A tyrosine near the N-terminus of the target, a putative DNA-binding HNH endonuclease from Perisivirus Pr, offered both an aromatic ring and hydrogen-bonding groups to a 113-residue nanobody. All structures and binding effects described here were computed rather than measured.

Target sequence: MDYDCISKLIKYSPESGKLFWVKRDDVCKSWNTRYAGKEAFTATLNGYKYGKILGKNYYAHRIAWLIMNGEFADEIDHIDGNRSNNIYNNLRSVSHQNNMKKYNYAVKQ

Starting nanobody: DVQLQASGGGSVQAGGSLRLSCVASQNVVSKYVMGWYRQVPGSQRERVALINSQIIYYAGSVEGRFTISRDNAKNSIYLQMNNLKPEDSAVYYCRATRGTAYWGQGTQVTVSS

Predicted structure:
């Protein structure tokens, strides 16, 4: 599932870190009454916000990153260590396989 | 493939203004995440501003001074840079992303004291 699909179903607030269901013309009225405009991805798994889009499971931080950047990241780190804090400035992309970013990321302790 | 052409860089004194433009070769501005990034030699490229169908986002260091905008009919995005500071000196790049990222060539911005 890509940016085009997900961006039509989910809205992200980078300032609050929250995801919301978008009102849709392709669903029944009762679904929009129940979910449209409401917070999505409120469940947690091991501290991460978690949810389903069209029957597939996603972490909230991965959806947030996709909406902001147009592509999924390899890994996303929560800068403050709080796995539920998906404010955009608290998310950073990390890569173990990126040649140049690998050297920057792998700086010894 | 999407081709991006950035322009509008130059030299200005601190407190001055510049307007960057980025023209895409295809009708992508309304459908992609569009953005401006900058890079100082020896540093990683940093995000300055993003625009898509949902969101306009600014880095904290430029918020209130820079404005990203788009013109879908001209297939272009812009970055209006006001109250420029020496730390804003960098090569500025535009980017378009929808699963795959495309980069423009950079345009140099130099802000002197």
């Amino acid at each position: 599932m890509d940016y085009d699909c997900i961006s039509k179903l989910i809205k992200y607030s980078p300032e609050s870190g929250k995801l919301f269901w978008v009102k849709r013309d392709d669903v029944c009225k009762s679904w929009n009454t129940r979910y449209a405009g409401k917070e999505a991805f409120t469940a947690t798994l091991n501290g991460y916000k978690y949810g389903k889009i069209l029957g597939k499971n996603y972490y909230a931080h991965r959806i947030a990153w996709l909406i902001m950047n147009g592509e999924f990241a390899d890994e996303i780190d929560h800068i403050d260590g709080n796995r539920s804090n998906n404010i955009y400035n608290n998310l950073r992309s990390v890569s173990h396989q990126n040649n140049m970013k690998k050297y920057n990321y792998a700086v010894k302790q | 493939d999407v081709q991006l052409q950035a322009s509008g860089g130059g030299s200005v004194q601190a407190g001055g203004s510049l307007r960057l433009s980025c023209v895409a070769s295809q009708n992508v501005v309304s459908k992609y995440v569009m953005g401006w990034y900058r890079q100082v030699p020896g540093s990683q490229r940093e995000r300055v501003a993003l625009i898509n169908s949902q969101i306009i986002y600014y880095a904290g260091s430029v918020e209130g001074r820079f404005t990203i905008s788009r013109d879908n009919a001209k297939n272009s995005i812009y970055l209006q840079m006001n109250n420029l500071k020496p730390e804003d000196s960098a090569v500025y790049y535009c980017r378009a992303t929808r699963g795959t990222a495309y980069w423009g060539q950079g345009t140099q911005v130099t802000v002197s004291s």

Residues were numbered sequentially along each chain, without an antibody numbering scheme. The tyrosine, Y3, lay in a site that also included target residues 4 to 14, 66 to 71, Y88 and N89. The nanobody's CDR1 met Y3, N69 and G70, its CDR2 stretched across Y3, Y12 and M68, and its CDR3 formed salt bridges with D4 and E71. Each mutant was compared with the parent sequence, the best design up to that point.

## G99L

G99L modified the binder's CDR3, and its predicted affinity fell. The glycine had formed a main-chain hydrogen bond with target G70. Leucine lost that bond and leaned against target D2, while binder T97 withdrew from target N69 and E71. The loop probably needed glycine's small size or flexibility to approach closely.

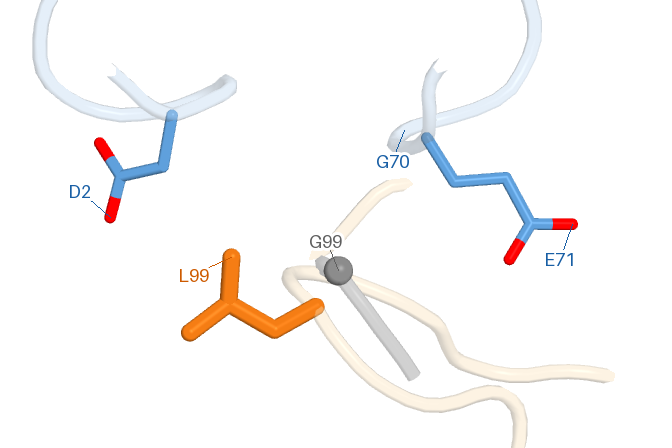
G99L near target D2, G70 and E71, with the old side chain in gray, the new one in orange and target residues in blue. Throughout, dashed lines are the polar contacts of just the one model drawn; the text follows the consensus of the predictions, so the two can differ.

## N52M

The N52M mutant was predicted to bind far less strongly than the parent sequence. This CDR2 asparagine had hydrogen-bonded to target Y3 and the backbone of I67. Methionine lacks the amide for those bonds, which may explain why no reliable complex was modelled.

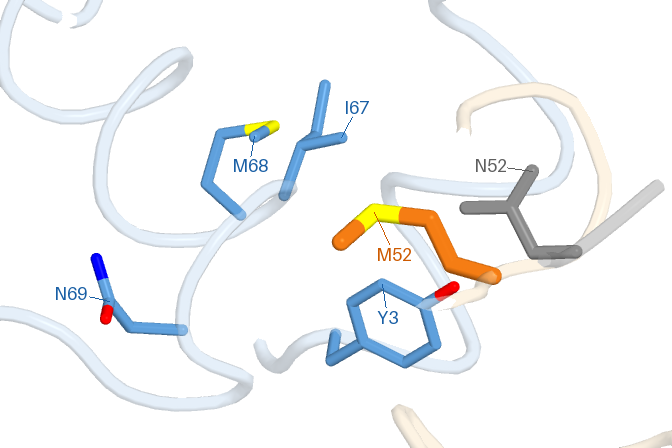
N52M beside target Y3, I67, M68 and N69.

## V33F and T97Q

Together, V33F and T97Q appeared inconsequential for predicted binding. In CDR1, phenylalanine extended valine's contacts with target Y3, N69 and G70 to I67 and M68. In CDR3, glutamine exchanged threonine's packing for a hydrogen bond to the backbone of target N69. The binder shifted and its R95 lost the salt bridge to target E71, so gains and losses may have cancelled. Neither mutation was retained.

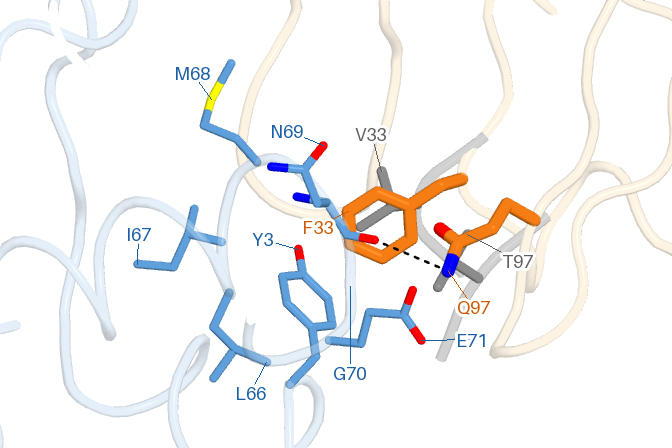
V33F and T97Q with target Y3 and residues 66 to 71.

## R98N

R98N, placed in CDR3, shifted predicted binding favorably. Arginine had formed a salt bridge with target D4. Asparagine instead rested against target D2 and hydrogen-bonded to it and to the backbone of Y3 and D4. Backbone groups at the start of a helix often lack partners, and a short amide probably suited them better than a long, mobile cation. The mutant became the parent sequence.

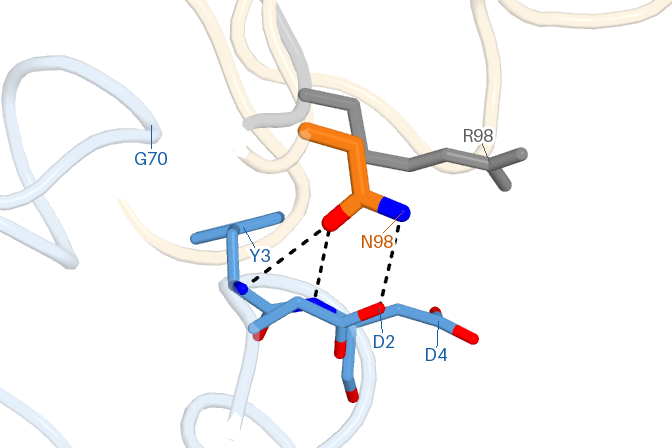
R98N beside target D2, Y3, D4 and G70.

## S53D and R95N

After S53D and R95N, the predicted affinity was far lower, and the binder could not be placed with confidence. S53 in CDR2 had hydrogen-bonded to target Y3, while R95 in CDR3 had engaged target E71 and the backbone of N69. Both mutations made the binder more negative against an acidic site, but their effects could not be separated.

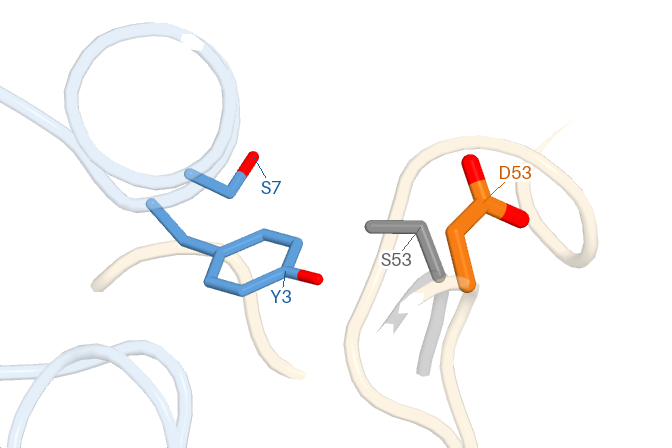
S53D near target Y3 and S7, with the mutant laid onto the earlier design's pose.

## V33L

With V33L, the binder was expected to bind far less strongly. Valine had nestled against target Y3, M68, N69 and G70, whereas leucine yielded no dependable complex. Size alone was an unlikely cause, since phenylalanine had been accommodated alongside T97Q in a shifted pose. Side-chain shape may have mattered more.

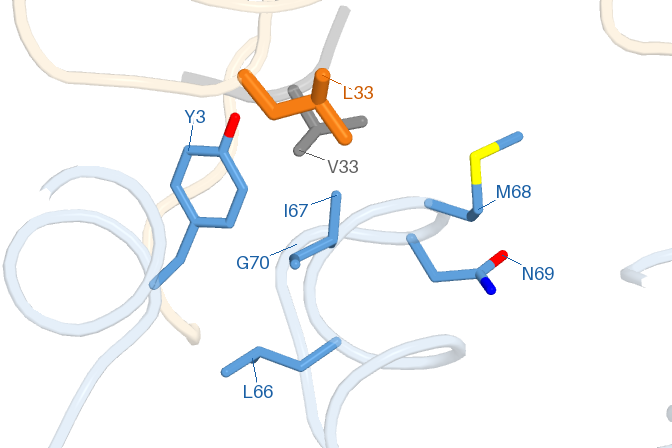
V33L facing target Y3 and residues 66 to 70.

## N52D and R95E

N52D and R95E altered CDR2 and CDR3, and the predicted affinity fell steeply, leaving no credible pose. Aspartate could not donate asparagine's hydrogen bond to the backbone of target I67, and glutamate put a like charge where arginine had paired with target E71. Either change could have accounted for the loss.

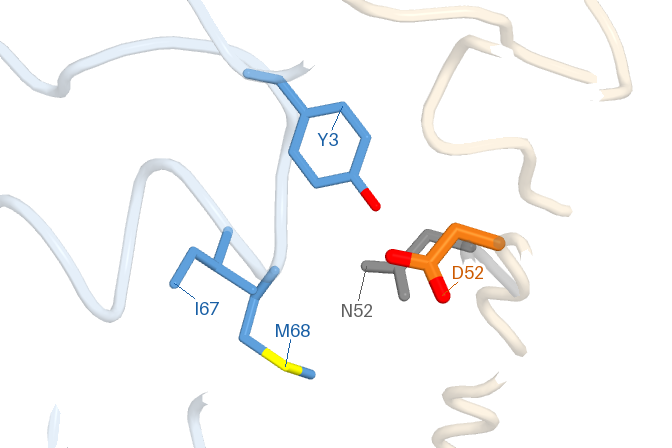
N52D near target Y3, I67 and M68, with the mutant superimposed on the earlier design's pose.

## S53G

The S53G mutant bound far less strongly than the parent sequence in the prediction, and its placement was uncertain. Serine had hydrogen-bonded to target Y3 through both its backbone and its hydroxyl. Glycine removed the hydroxyl and may also have loosened the CDR2 turn.

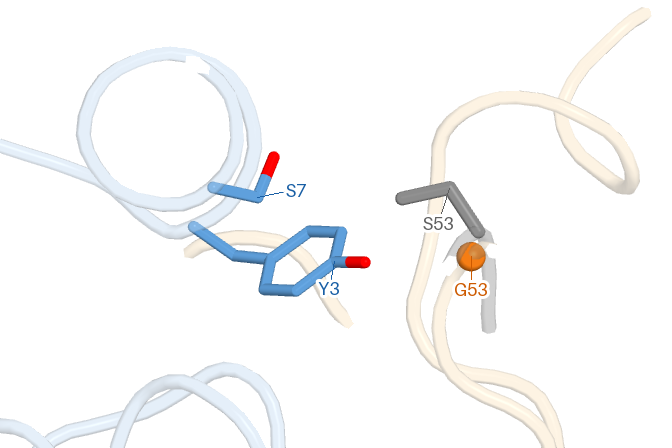
S53G near target Y3 and S7, with the mutant laid onto the earlier design's pose.

## Y32L and L50Y

Y32L with L50Y appeared highly detrimental to predicted binding, and no trustworthy complex emerged. Y32 in CDR1 had only grazed target Y3, while L50 in CDR2 had lain against target M68. A rigid ring at position 50 may have crowded the interface, although losing Y32 could equally have disturbed CDR1.

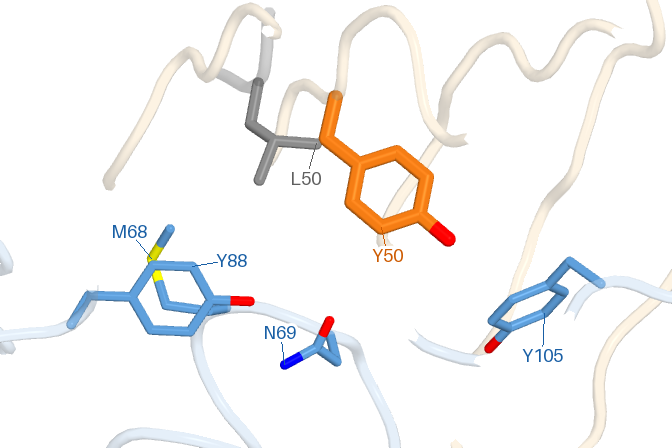
L50Y near target M68, N69, Y88 and Y105.

## A101D

A101D, introduced into CDR3, shifted predicted binding very unfavorably. Alanine had only brushed target E71, and aspartate brought a negative charge close to it. Repulsion probably displaced the loop, since binder T97 lost contact with target E71 and binder N98 lost its hydrogen bond to target D2.

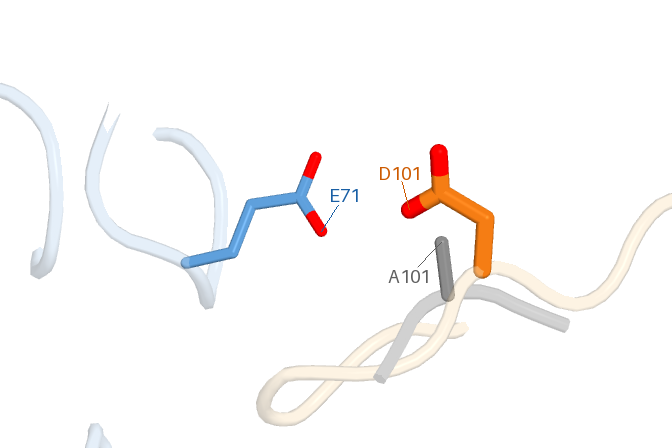
A101D next to target E71.

## I55M and A101G

After I55M and A101G, the predicted affinity was higher. In CDR2, methionine kept isoleucine's contacts with target P14 and M68 but gave up Y12. In CDR3, glycine made no lasting contact with the target. The contacts did not explain the gain, and neither mutation could be credited alone. Both entered the parent sequence.

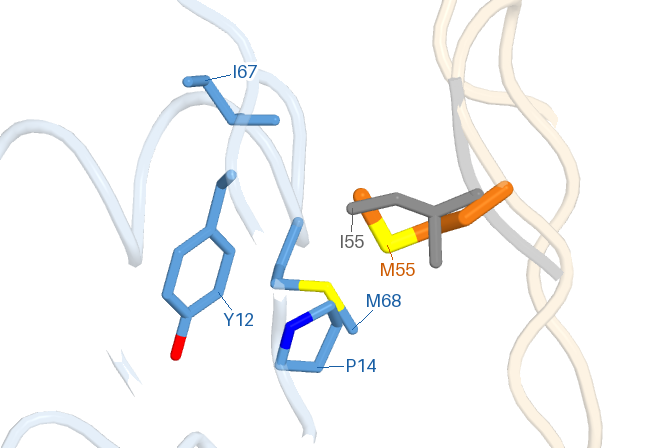
I55M among target Y12, P14, I67 and M68.

## T97Q

Carrying T97Q as its only new mutation, the binder was expected to bind far less strongly. Glutamine kept threonine's contacts with target G70 and E71, reached N69 and added a hydrogen bond to E71, but binder N52 lost its bond to target Y3. The longer side chain may have disturbed the fit elsewhere. Its earlier tolerance had come with V33F, a different parent sequence and a shifted pose.

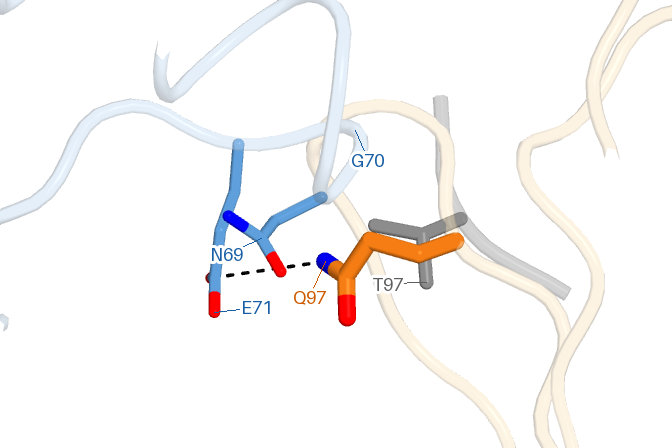
T97Q against target N69, G70 and E71.

## L50A and Q54V

L50A and Q54V shortened side chains in CDR2, and the predicted affinity dropped sharply. Alanine lost leucine's light contact with target M68 and N69. Valine touched target S7 and K11 but could not reproduce glutamine's hydrogen bonds to the backbone of S7, I10 and Y12. Binder S53 also lost its bonds to target Y3. The missing amide was a plausible cause, though it was not isolated.

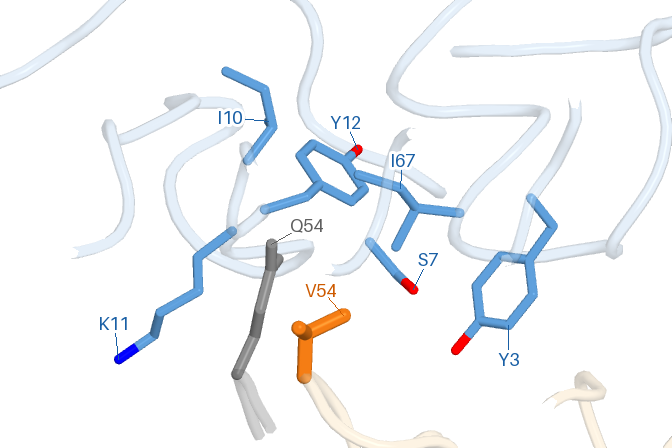
Q54V near target S7, I10, K11 and Y12.

## S53G in the later parent sequence

Assessed alongside M55 and G101, the S53G mutant was predicted to bind less strongly than the parent sequence. Glycine preserved the backbone hydrogen bond to target Y3, but the hydroxyl's bond was gone, as was that from neighbouring N52. The penalty was smaller than before, yet both results suggested that serine helped hold CDR2 against Y3.

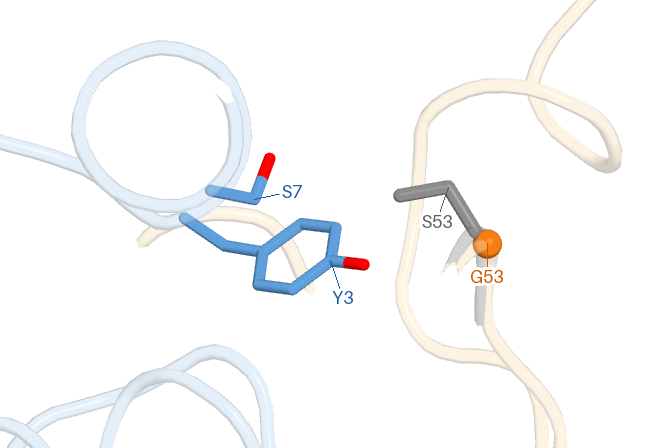
S53G beside target Y3 and S7.

## L50M

L50M appeared highly beneficial to predicted binding. Leucine had by then only skimmed target M68 and N69, whereas methionine settled against M68. Binder R47 gained a hydrogen bond to the backbone of target M68 and binder Y57 reached target P14, although binder Q54 lost its bond to target S7. The flexible, unbranched chain probably allowed closer seating. The mutation was carried forward.

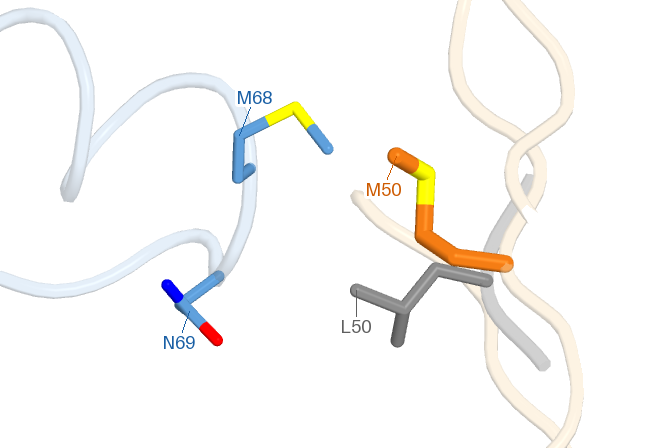
L50M beside target M68 and N69.

## Y57G

Y57G, placed in CDR2, left predicted binding about where it was. Tyrosine had covered target P14, M68 and Y88 and hydrogen-bonded to N89, while glycine made only faint contact with target Y105, A106 and V107. New contacts from binder K31, E46 and R47 to target D4, Y103 and Y105, respectively, may have compensated. The parent sequence was kept.

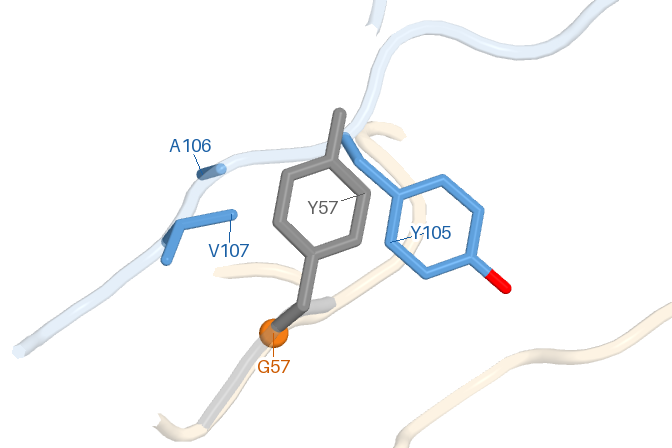
Y57G near target Y105, A106 and V107, with the old binder laid onto the new pose.

## What the predictions favored

The best design combined L50M, I55M, R98N and A101G. It was predicted to bind far more strongly than the starting nanobody, through a confidently modelled interface.

Final nanobody: DVQLQASGGGSVQAGGSLRLSCVASQNVVSKYVMGWYRQVPGSQRERVAMINSQMIYYAGSVEGRFTISRDNAKNSIYLQMNNLKPEDSAVYYCRATNGTGYWGQGTQVTVSS

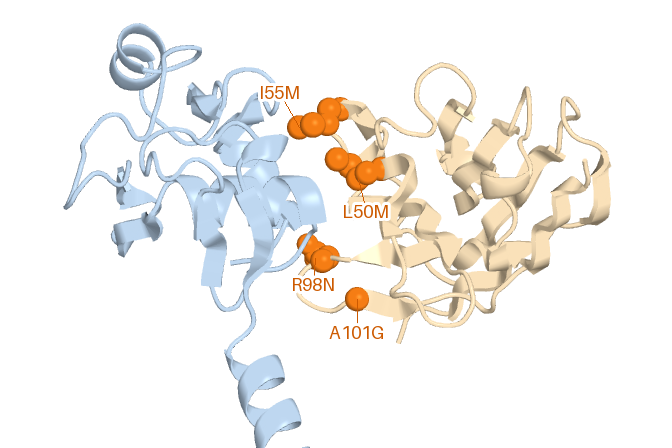
The final complex, with the target in pale blue, the binder in pale orange and side chains that differ from the start as orange spheres.

The predictions favored short polar side chains around the target's N-terminus: N52 and S53 at Y3, and N98 at D2 and the adjoining backbone. Around target M68 they favored flexible nonpolar side chains, most clearly M50, with M55 supported only jointly with G101. Binder Q54 and R47 bonded to exposed target backbone and R95 paired with E71, although none was mutated alone. Compact V33, T97 and G99 suited the target surface at N69 to E71, while Y57 was dispensable in the model despite its broad contacts.

The changes to avoid were negative charge near target E71, loss of hydrogen bonding from CDR2, and larger side chains introduced singly at binder positions 33, 97 or 99.